Minibinder designs against a Leptospira DUF3293 domain-containing protein

Target sequence: MDSYLKTRYLVFEPNLSIFAESFNPTLDRFLKEHGKKEWAYLTAFNPRSEVISSEKNRRRNDELKQELDGYSIFEGEGKGDDPDWIPESSFLVLGISERKAILLGKKFQQNAILIGRIGCRSKLKFLY

Starting binder: SRLRRLYYEFVRMPFDAIKRFRRTFKRAQENGASGEELEAIRRHRDELFKLFGEIGDEFQRAL

The two are predicted to dock like this:
Amino acid sequence: MDSYLKTRYLVFEPNLSIFAESFNPTLDRFLKEHGKKEWAYLTAFNPRSEVISSEKNRRRNDELKQELDGYSIFEGEGKGDDPDWIPESSFLVLGISERKAILLGKKFQQNAILIGRIGCRSKLKFLY
Amino acid sequence: SRLRRLYYEFVRMPFDAIKRFRRTFKRAQENGASGEELEAIRRHRDELFKLFGEIGDEFQRAL
């Protein structure tokens, strides 16, 4: 597995690890339990891949969470191999369309988001 | 498949570009770069990400 593909997209509860471009039977079962077929993994941290203060990142995620009102969301963090990289607090969002996830990712100036469907490989979608 | 293998090779590039952008930008700040110099680094990032988005879209349409 390439080093880029080793980023861990963690969900705290239920305890899940998601990797880009991979099947995930545990996530598939979780989706089925919630009657959902689509999902996204979103953050508002570090817009345009530029590192900003923890306070600004927290505030941006509060705004993203408000935009996700009405969805089932589950907190997590994206974690790379770089020991100097602060994990990015994130949300697993169930039942969100790819189009809506892309809209939100662009609104919060994200370079890429992770999206998927039940039974399929997760996809790393580049937004810009 | 052959197309998927090419895609996996492609997706390394945006990740590496992010790491290079962050390193370059941080070093420029530490060396006292002007706002104009920092904006030039951001513009280069934006050009690369736009290209990566276009290439990524082509892969997603074919896969």

All structures and effects on binding described here are computed predictions, not measurements.

1. The first design combines Arg4→Leu, Arg45→Glu and Lys50→Glu. In the starting binder, Arg4 on the first helix lies against target Arg121. On the second helix, Arg45 hydrogen-bonds to the backbone of target Arg48 and pairs with target Glu50, while Lys50 grazes target Tyr128. The swaps are predicted to destabilize the complex severely. No reliable binding arrangement emerges; repulsion between the new Glu45 and target Glu50 may contribute, but the swaps cannot be separated.

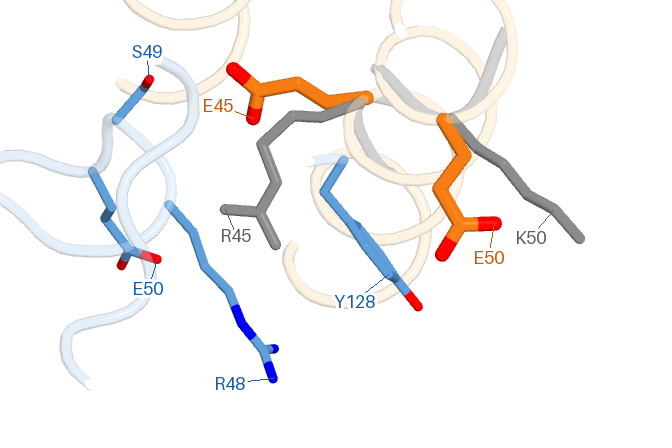
Arg45→Glu and Lys50→Glu, overlaid on the earlier pose near target Arg48, Glu50 and Tyr128, with old side chains gray, new ones orange and target residues blue. The close-ups each come from a single predicted structure, whose polar contacts are dashed; the discussion ignores those that don't recur across predictions.

2. Pro14→Ala changes a first-helix residue that rests on target Phe126. The predicted effect is positive, and this becomes the best design so far. Alanine keeps that contact, while binder Arg12 now reaches target Tyr4 and binder Lys19 pairs with target Asp81, although some packing on target Ser49 and Val51 is lost. Proline interrupts helical hydrogen bonding, so removing it probably lets the helix settle differently.

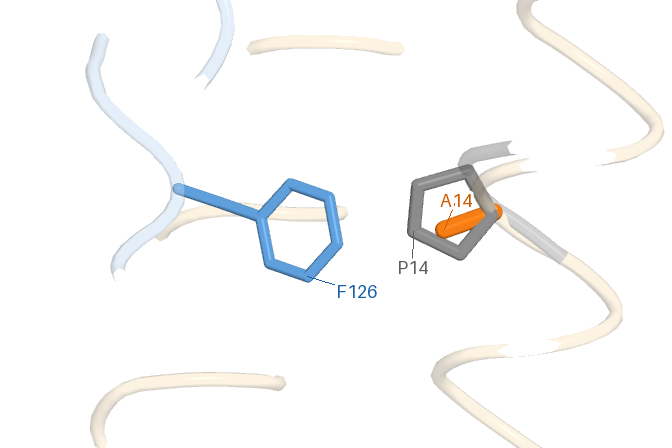
Pro14→Ala beside target Phe126.

3. Arg42→Glu reverses the charge of a second-helix residue that forms a salt bridge with target Glu50. Against the best design so far, this is predicted to be highly damaging. The binder no longer docks convincingly, plausibly because an attraction has become a repulsion between carboxylates.

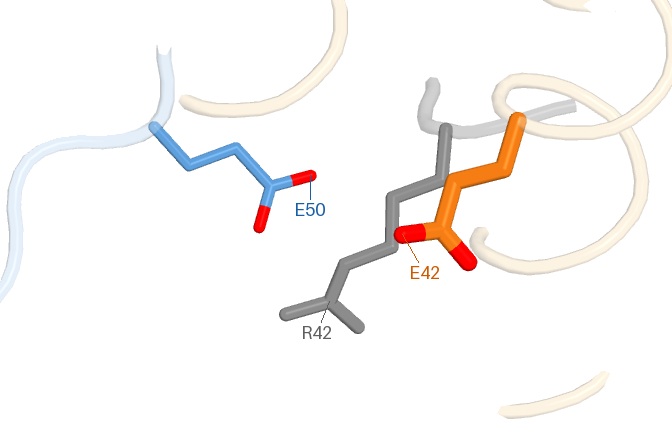
Arg42→Glu near target Glu50.

4. Tyr8→Leu, Val11→Leu and Phe49→Met come together. Binder Tyr8 touches target Glu21, Val11 touches target Tyr4 and Phe126, and Phe49 on the second helix touches target Arg48, Ser49 and Asn111. The set is predicted to stabilize the complex and is carried forward. Leu8 packs on target Tyr4 and Glu21, Leu11 spans target Leu5, Glu21 and Phe126, and Met49 meets target Asn111 and Phe126. Binder Arg4 also gains a salt bridge with target Glu21. Better nonpolar packing around Phe126 is a likely reason, though this design cannot apportion the credit.

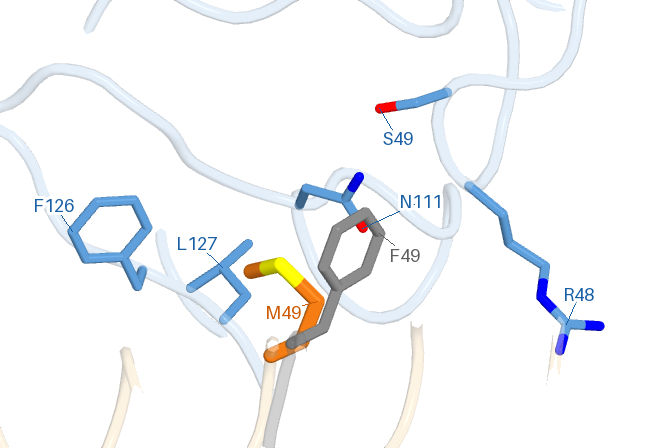
Phe49→Met among target Arg48, Ser49, Asn111 and Phe126.

5. The swaps are Arg4→Val, Phe25→Leu and Gln60→Arg. Binder Arg4 holds target Glu21 by a salt bridge and a backbone hydrogen bond, Phe25 leans on target Glu50, and Gln60 contacts target Lys123 and the Leu124 backbone. The predicted effect is strongly negative. Val4 makes no lasting contact, whereas Leu25 and Arg60 keep their predecessors' partners and Arg60 adds a salt bridge with target Glu21. Binder Phe10 and Phe52 come away from target Phe126. That loosening and the loss of Arg4 are both possible causes.

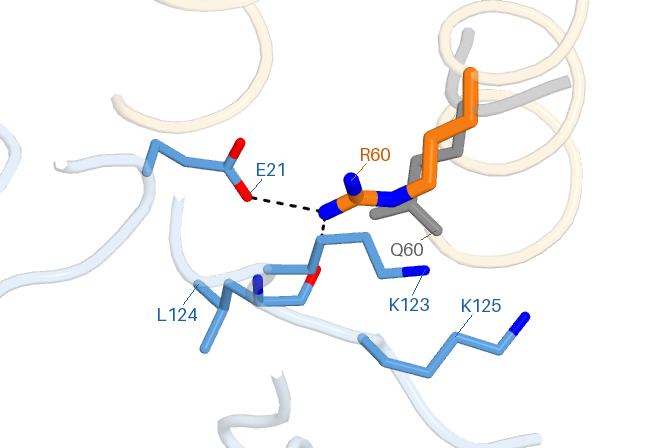
Gln60→Arg near target Glu21, Lys123 and Leu124.

6. Arg42→Lys alters the binder residue that pairs with target Glu50 and sits near target Arg48. It is predicted to destabilize the complex. Lysine retains the salt bridge, but binder Phe21 and Phe25 lose their packing on target Ser49 and Glu50, respectively. Charge alone seems insufficient: arginine's reach and broad tip may help position this loop.

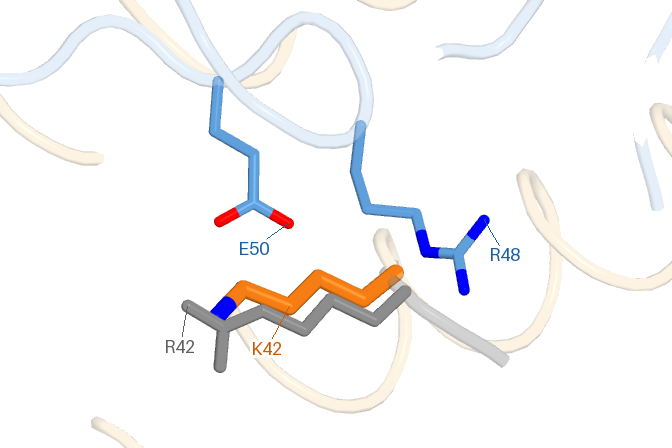
Arg42→Lys near target Arg48 and Glu50.

7. This design carries Ile18→Glu, Arg42→Ile and Glu54→Trp. Binder Ile18 rests on target Phe126, Arg42 pairs with target Glu50, and Glu54 lies on target Tyr128. The combination is predicted to be very damaging. No dependable complex is modelled. Placing a charge by the Phe126 ring and removing the Glu50 salt bridge could each be responsible.

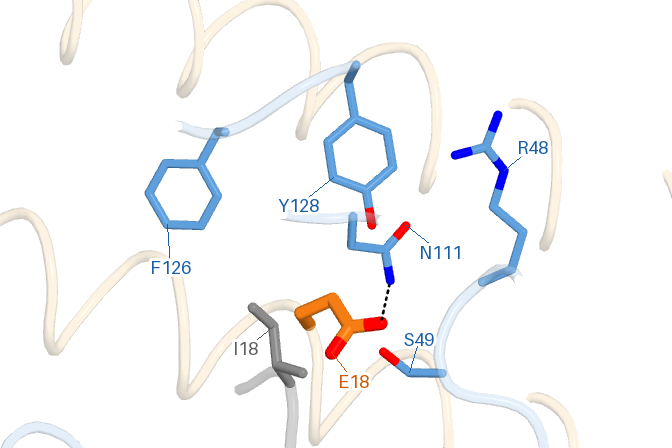
Ile18→Glu near target Ser49, Asn111 and Phe126.

8. Phe15→Leu replaces a first-helix ring that contacts target Leu5 and Leu124. The swap is predicted to be advantageous and joins the best design so far. Leucine keeps target Leu124 and trades Leu5 for Phe126, while binder Lys50 settles on target Tyr128. The smaller side chain may fit better with this particular set of neighbors.

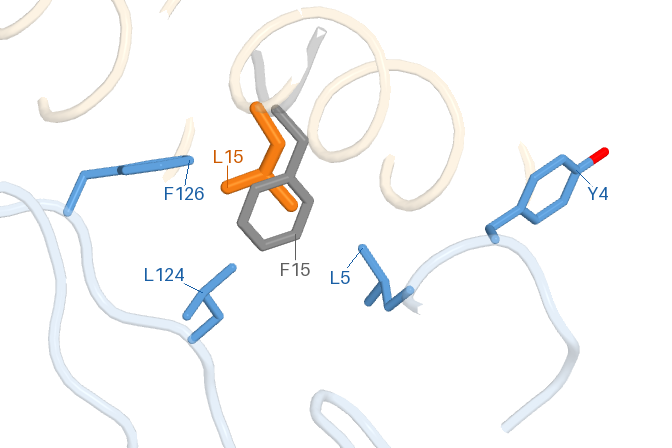
Phe15→Leu among target Leu5, Leu124 and Phe126.

9. Met49→Phe restores the starting residue where methionine touches target Asn111 and Phe126. Here the predicted effect is negative. Phenylalanine keeps Asn111 but misses Phe126, suggesting that a flexible chain reaches where a rigid ring cannot. This isolates one swap from design 4 and supports keeping Met49.

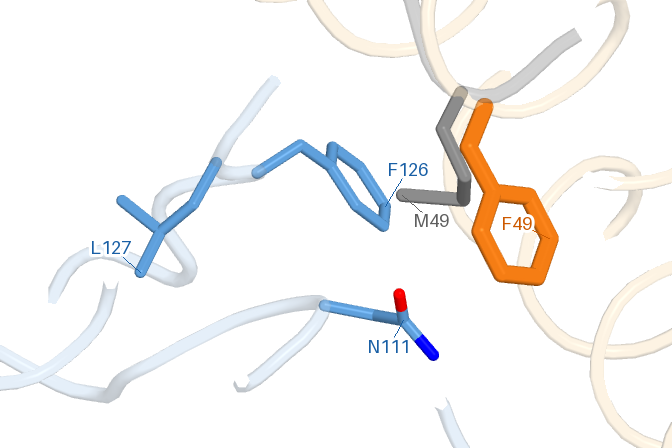
Met49→Phe near target Asn111 and Phe126.

10. Arg45→Lys changes the binder residue that bonds to the backbone of target Arg48 and pairs with target Glu50. It is predicted to be tolerated, without a gain, so Arg45 stays. Lysine gives up both partners and hydrogen-bonds to target Asn111, which may compensate.

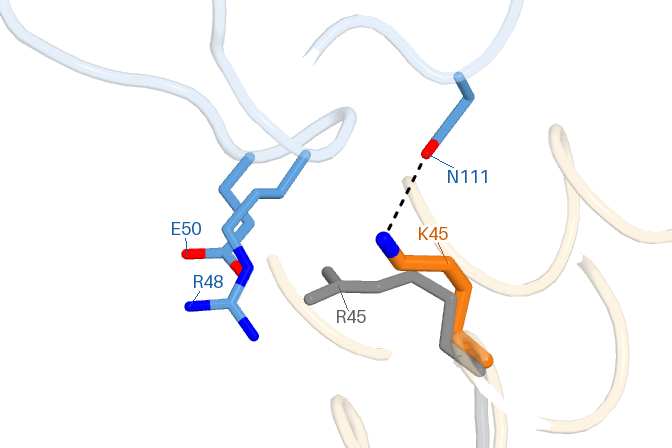
Arg45→Lys near target Arg48, Glu50 and Asn111.

11. Glu54→Leu removes a charge from the binder side chain lying on target Tyr128. The predicted effect is neutral, and the swap is not kept. Leucine touches the same ring, and binder Gln60 gains a hydrogen bond to target Lys125. The contact with Tyr128 apparently does not depend on charge.

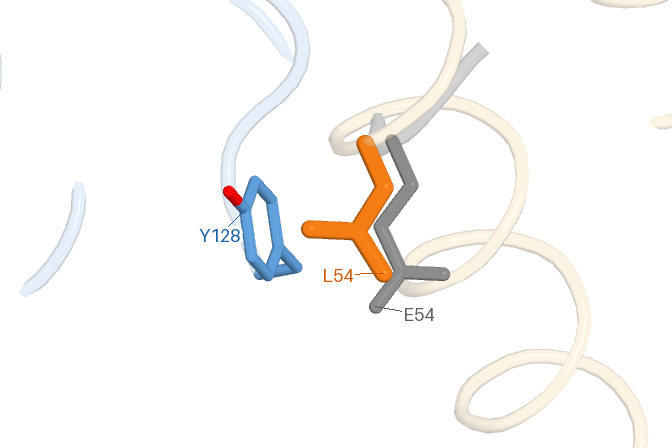
Glu54→Leu beside target Tyr128.

12. Asp16→Glu lengthens a first-helix residue with no persistent target contact. Predicted stability is essentially unchanged, and Asp16 remains. Glutamate also stays clear of the target, which probably explains the indifference.

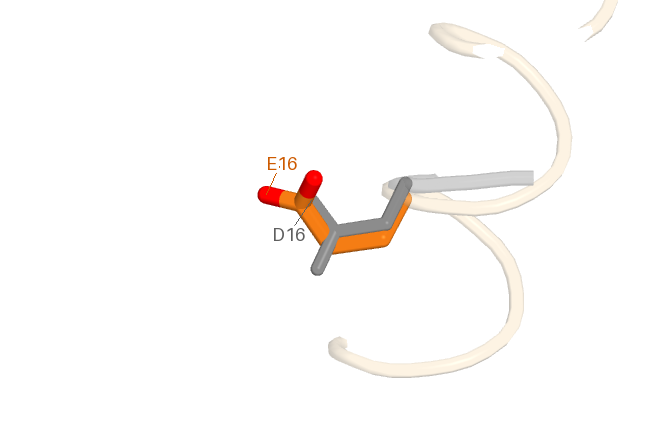
Asp16→Glu, with no target residue close enough to draw.

13. Arg42→Tyr puts an aromatic ring in place of the binder's salt bridge to target Glu50. This is predicted to be damaging. Tyrosine packs on target Arg48 and Glu50 and hydrogen-bonds to the latter, but a neutral hydroxyl seems a poor substitute for arginine's charged tip.

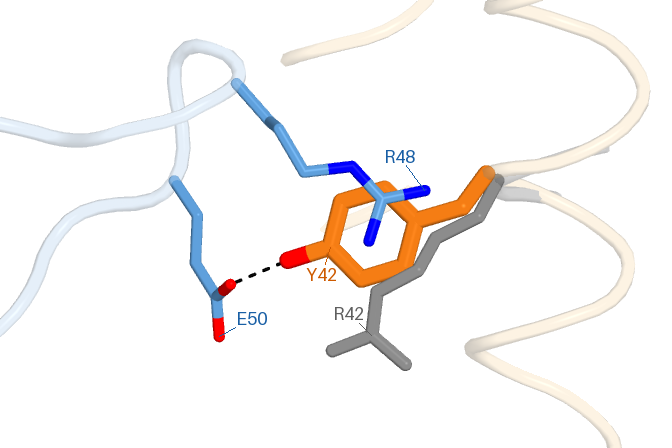
Arg42→Tyr near target Arg48 and Glu50.

14. Leu15→Ile moves the branch point of a binder side chain touching target Leu124 and Phe126. The swap is predicted to be tolerated but brings no advantage, so it is dropped. Isoleucine keeps only Leu124, and binder Gln60 hydrogen-bonds to target Lys125. Touching Phe126 from this position appears dispensable.

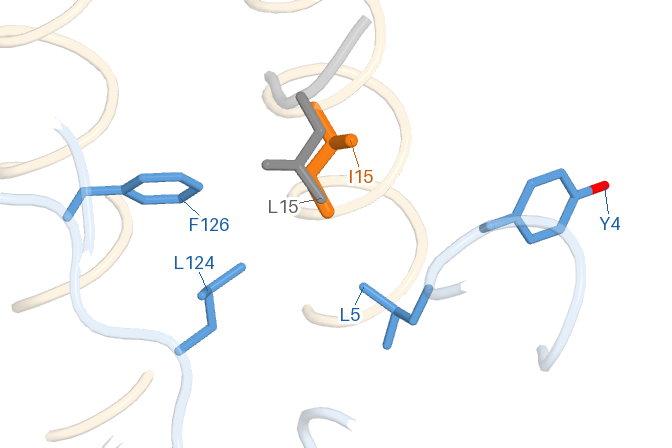
Leu15→Ile near target Leu124 and Phe126.

15. Gly53→Lys adds a side chain where the second helix only brushes target Phe126 and Tyr128. It is predicted to stabilize the complex, giving a new best design so far. Lysine lies along target Phe126, Leu127 and Tyr128, while binder Lys50 and Glu54 let go of Tyr128 and binder Leu15 leaves Phe126. No salt bridge appears for Lys53, so the benefit probably comes from its long hydrocarbon stem filling space, perhaps helped by a steadier helix without glycine.

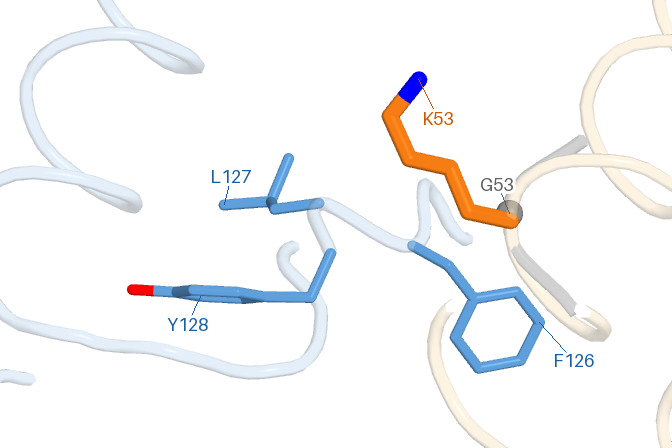
Gly53→Lys beside target Phe126, Leu127 and Tyr128.

16. Arg4→Ala, Ala14→Phe and Lys50→Thr are tried together. Binder Arg4 engages target Glu21 and Arg121, Ala14 sits on target Phe126, and Lys50 is only marginally in touch with target Tyr128. They are predicted to destabilize the complex greatly. Ala4 loses contact, Thr50 stays marginal, and Phe14 reaches target Ala112, Leu124 and Phe126. Binder Leu15 loses target Leu124, and the links from binder Tyr7 to target Glu21 and binder Asp46 to target Arg48 weaken, with a hydrogen bond and a salt bridge gone. Crowding by Phe14 or the removal of Arg4 could be the cause.

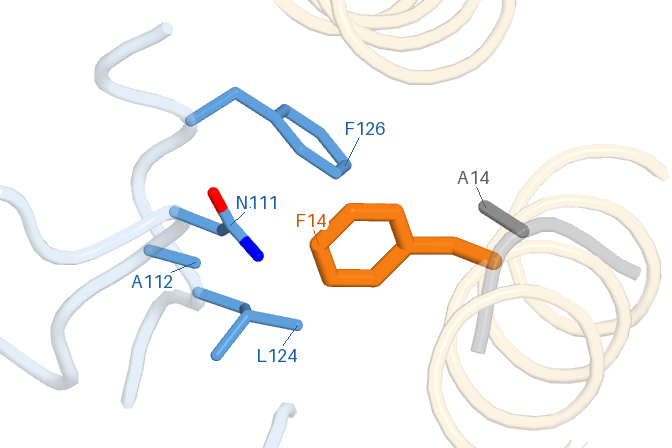
Ala14→Phe among target Ala112, Leu124 and Phe126.

17. Lys19→Arg changes the first-helix residue paired with target Asp81. The predicted effect is negligible, and Lys19 is retained. Arginine forms the same salt bridge, so either positive side chain seems to serve.

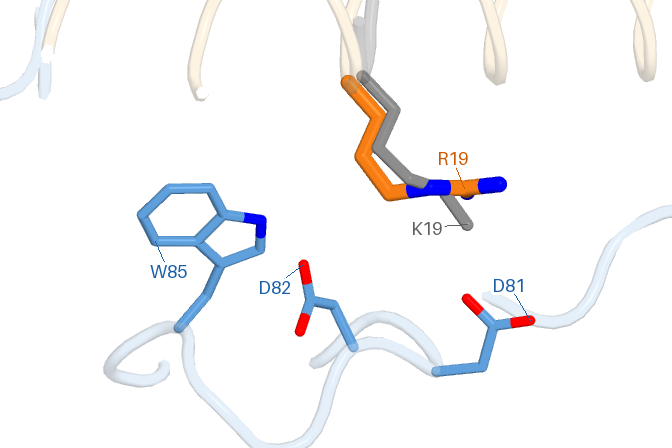
Lys19→Arg near target Asp81, Asp82 and Trp85.

18. Leu15→Phe returns the original ring to a binder position that now touches only target Leu124. It is predicted to be tolerated, with no improvement, and Leu15 stays. Phenylalanine contacts target Leu5 and Leu124. Leucine's edge in design 8 therefore seems to depend on context, possibly because Lys53 now covers target Phe126.

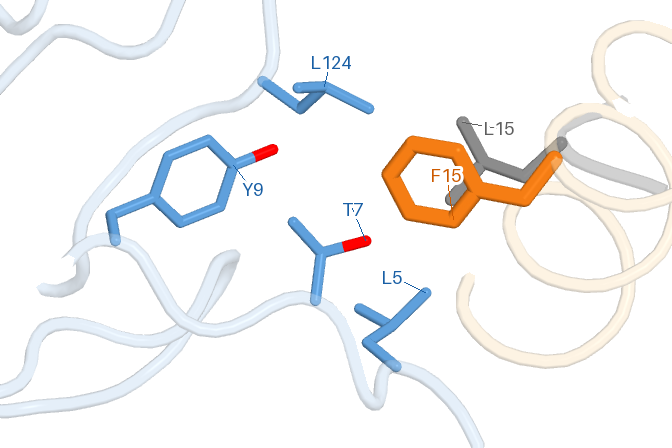
Leu15→Phe near target Leu5 and Leu124.

The best design overall is design 15, which carries Tyr8→Leu, Val11→Leu, Pro14→Ala, Phe15→Leu, Phe49→Met and Gly53→Lys. Its interface is modelled with confidence, and its predicted binding is far better than the starting binder's.

Final binder: SRLRRLYLEFLRMALDAIKRFRRTFKRAQENGASGEELEAIRRHRDELMKLFKEIGDEFQRAL

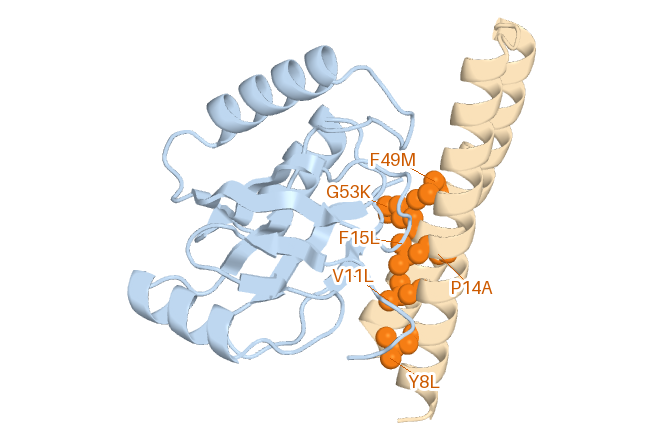
The whole final complex, with the target pale blue, the binder pale orange and side chains that differ from the start as orange spheres.

The predictions favor a binder that surrounds target Phe126 from both helices, using Phe10, Leu11, Ala14, Met49, Phe52 and the stem of Lys53. Alanine is preferred to proline at binder position 14, flexible methionine to phenylalanine at 49, and lysine to glycine at 53. Position 15, against target Leu124, accepts several hydrophobic side chains.

Around this core, the predictions favor positive side chains facing the target's acidic residues. Target Glu50 is best served by binder Arg42, where even lysine falls short. Binder Arg4 pairs with target Glu21 and is worth keeping, although it was only ever replaced alongside other swaps. Binder positions 19 and 45 take lysine or arginine, and positions 16 and 54 tolerate the swaps tried. The clearest thing to avoid is a negative charge facing target Glu50. A charge at binder position 18 and a bulky ring at 14 are also suspect, on the weaker evidence of combined swaps.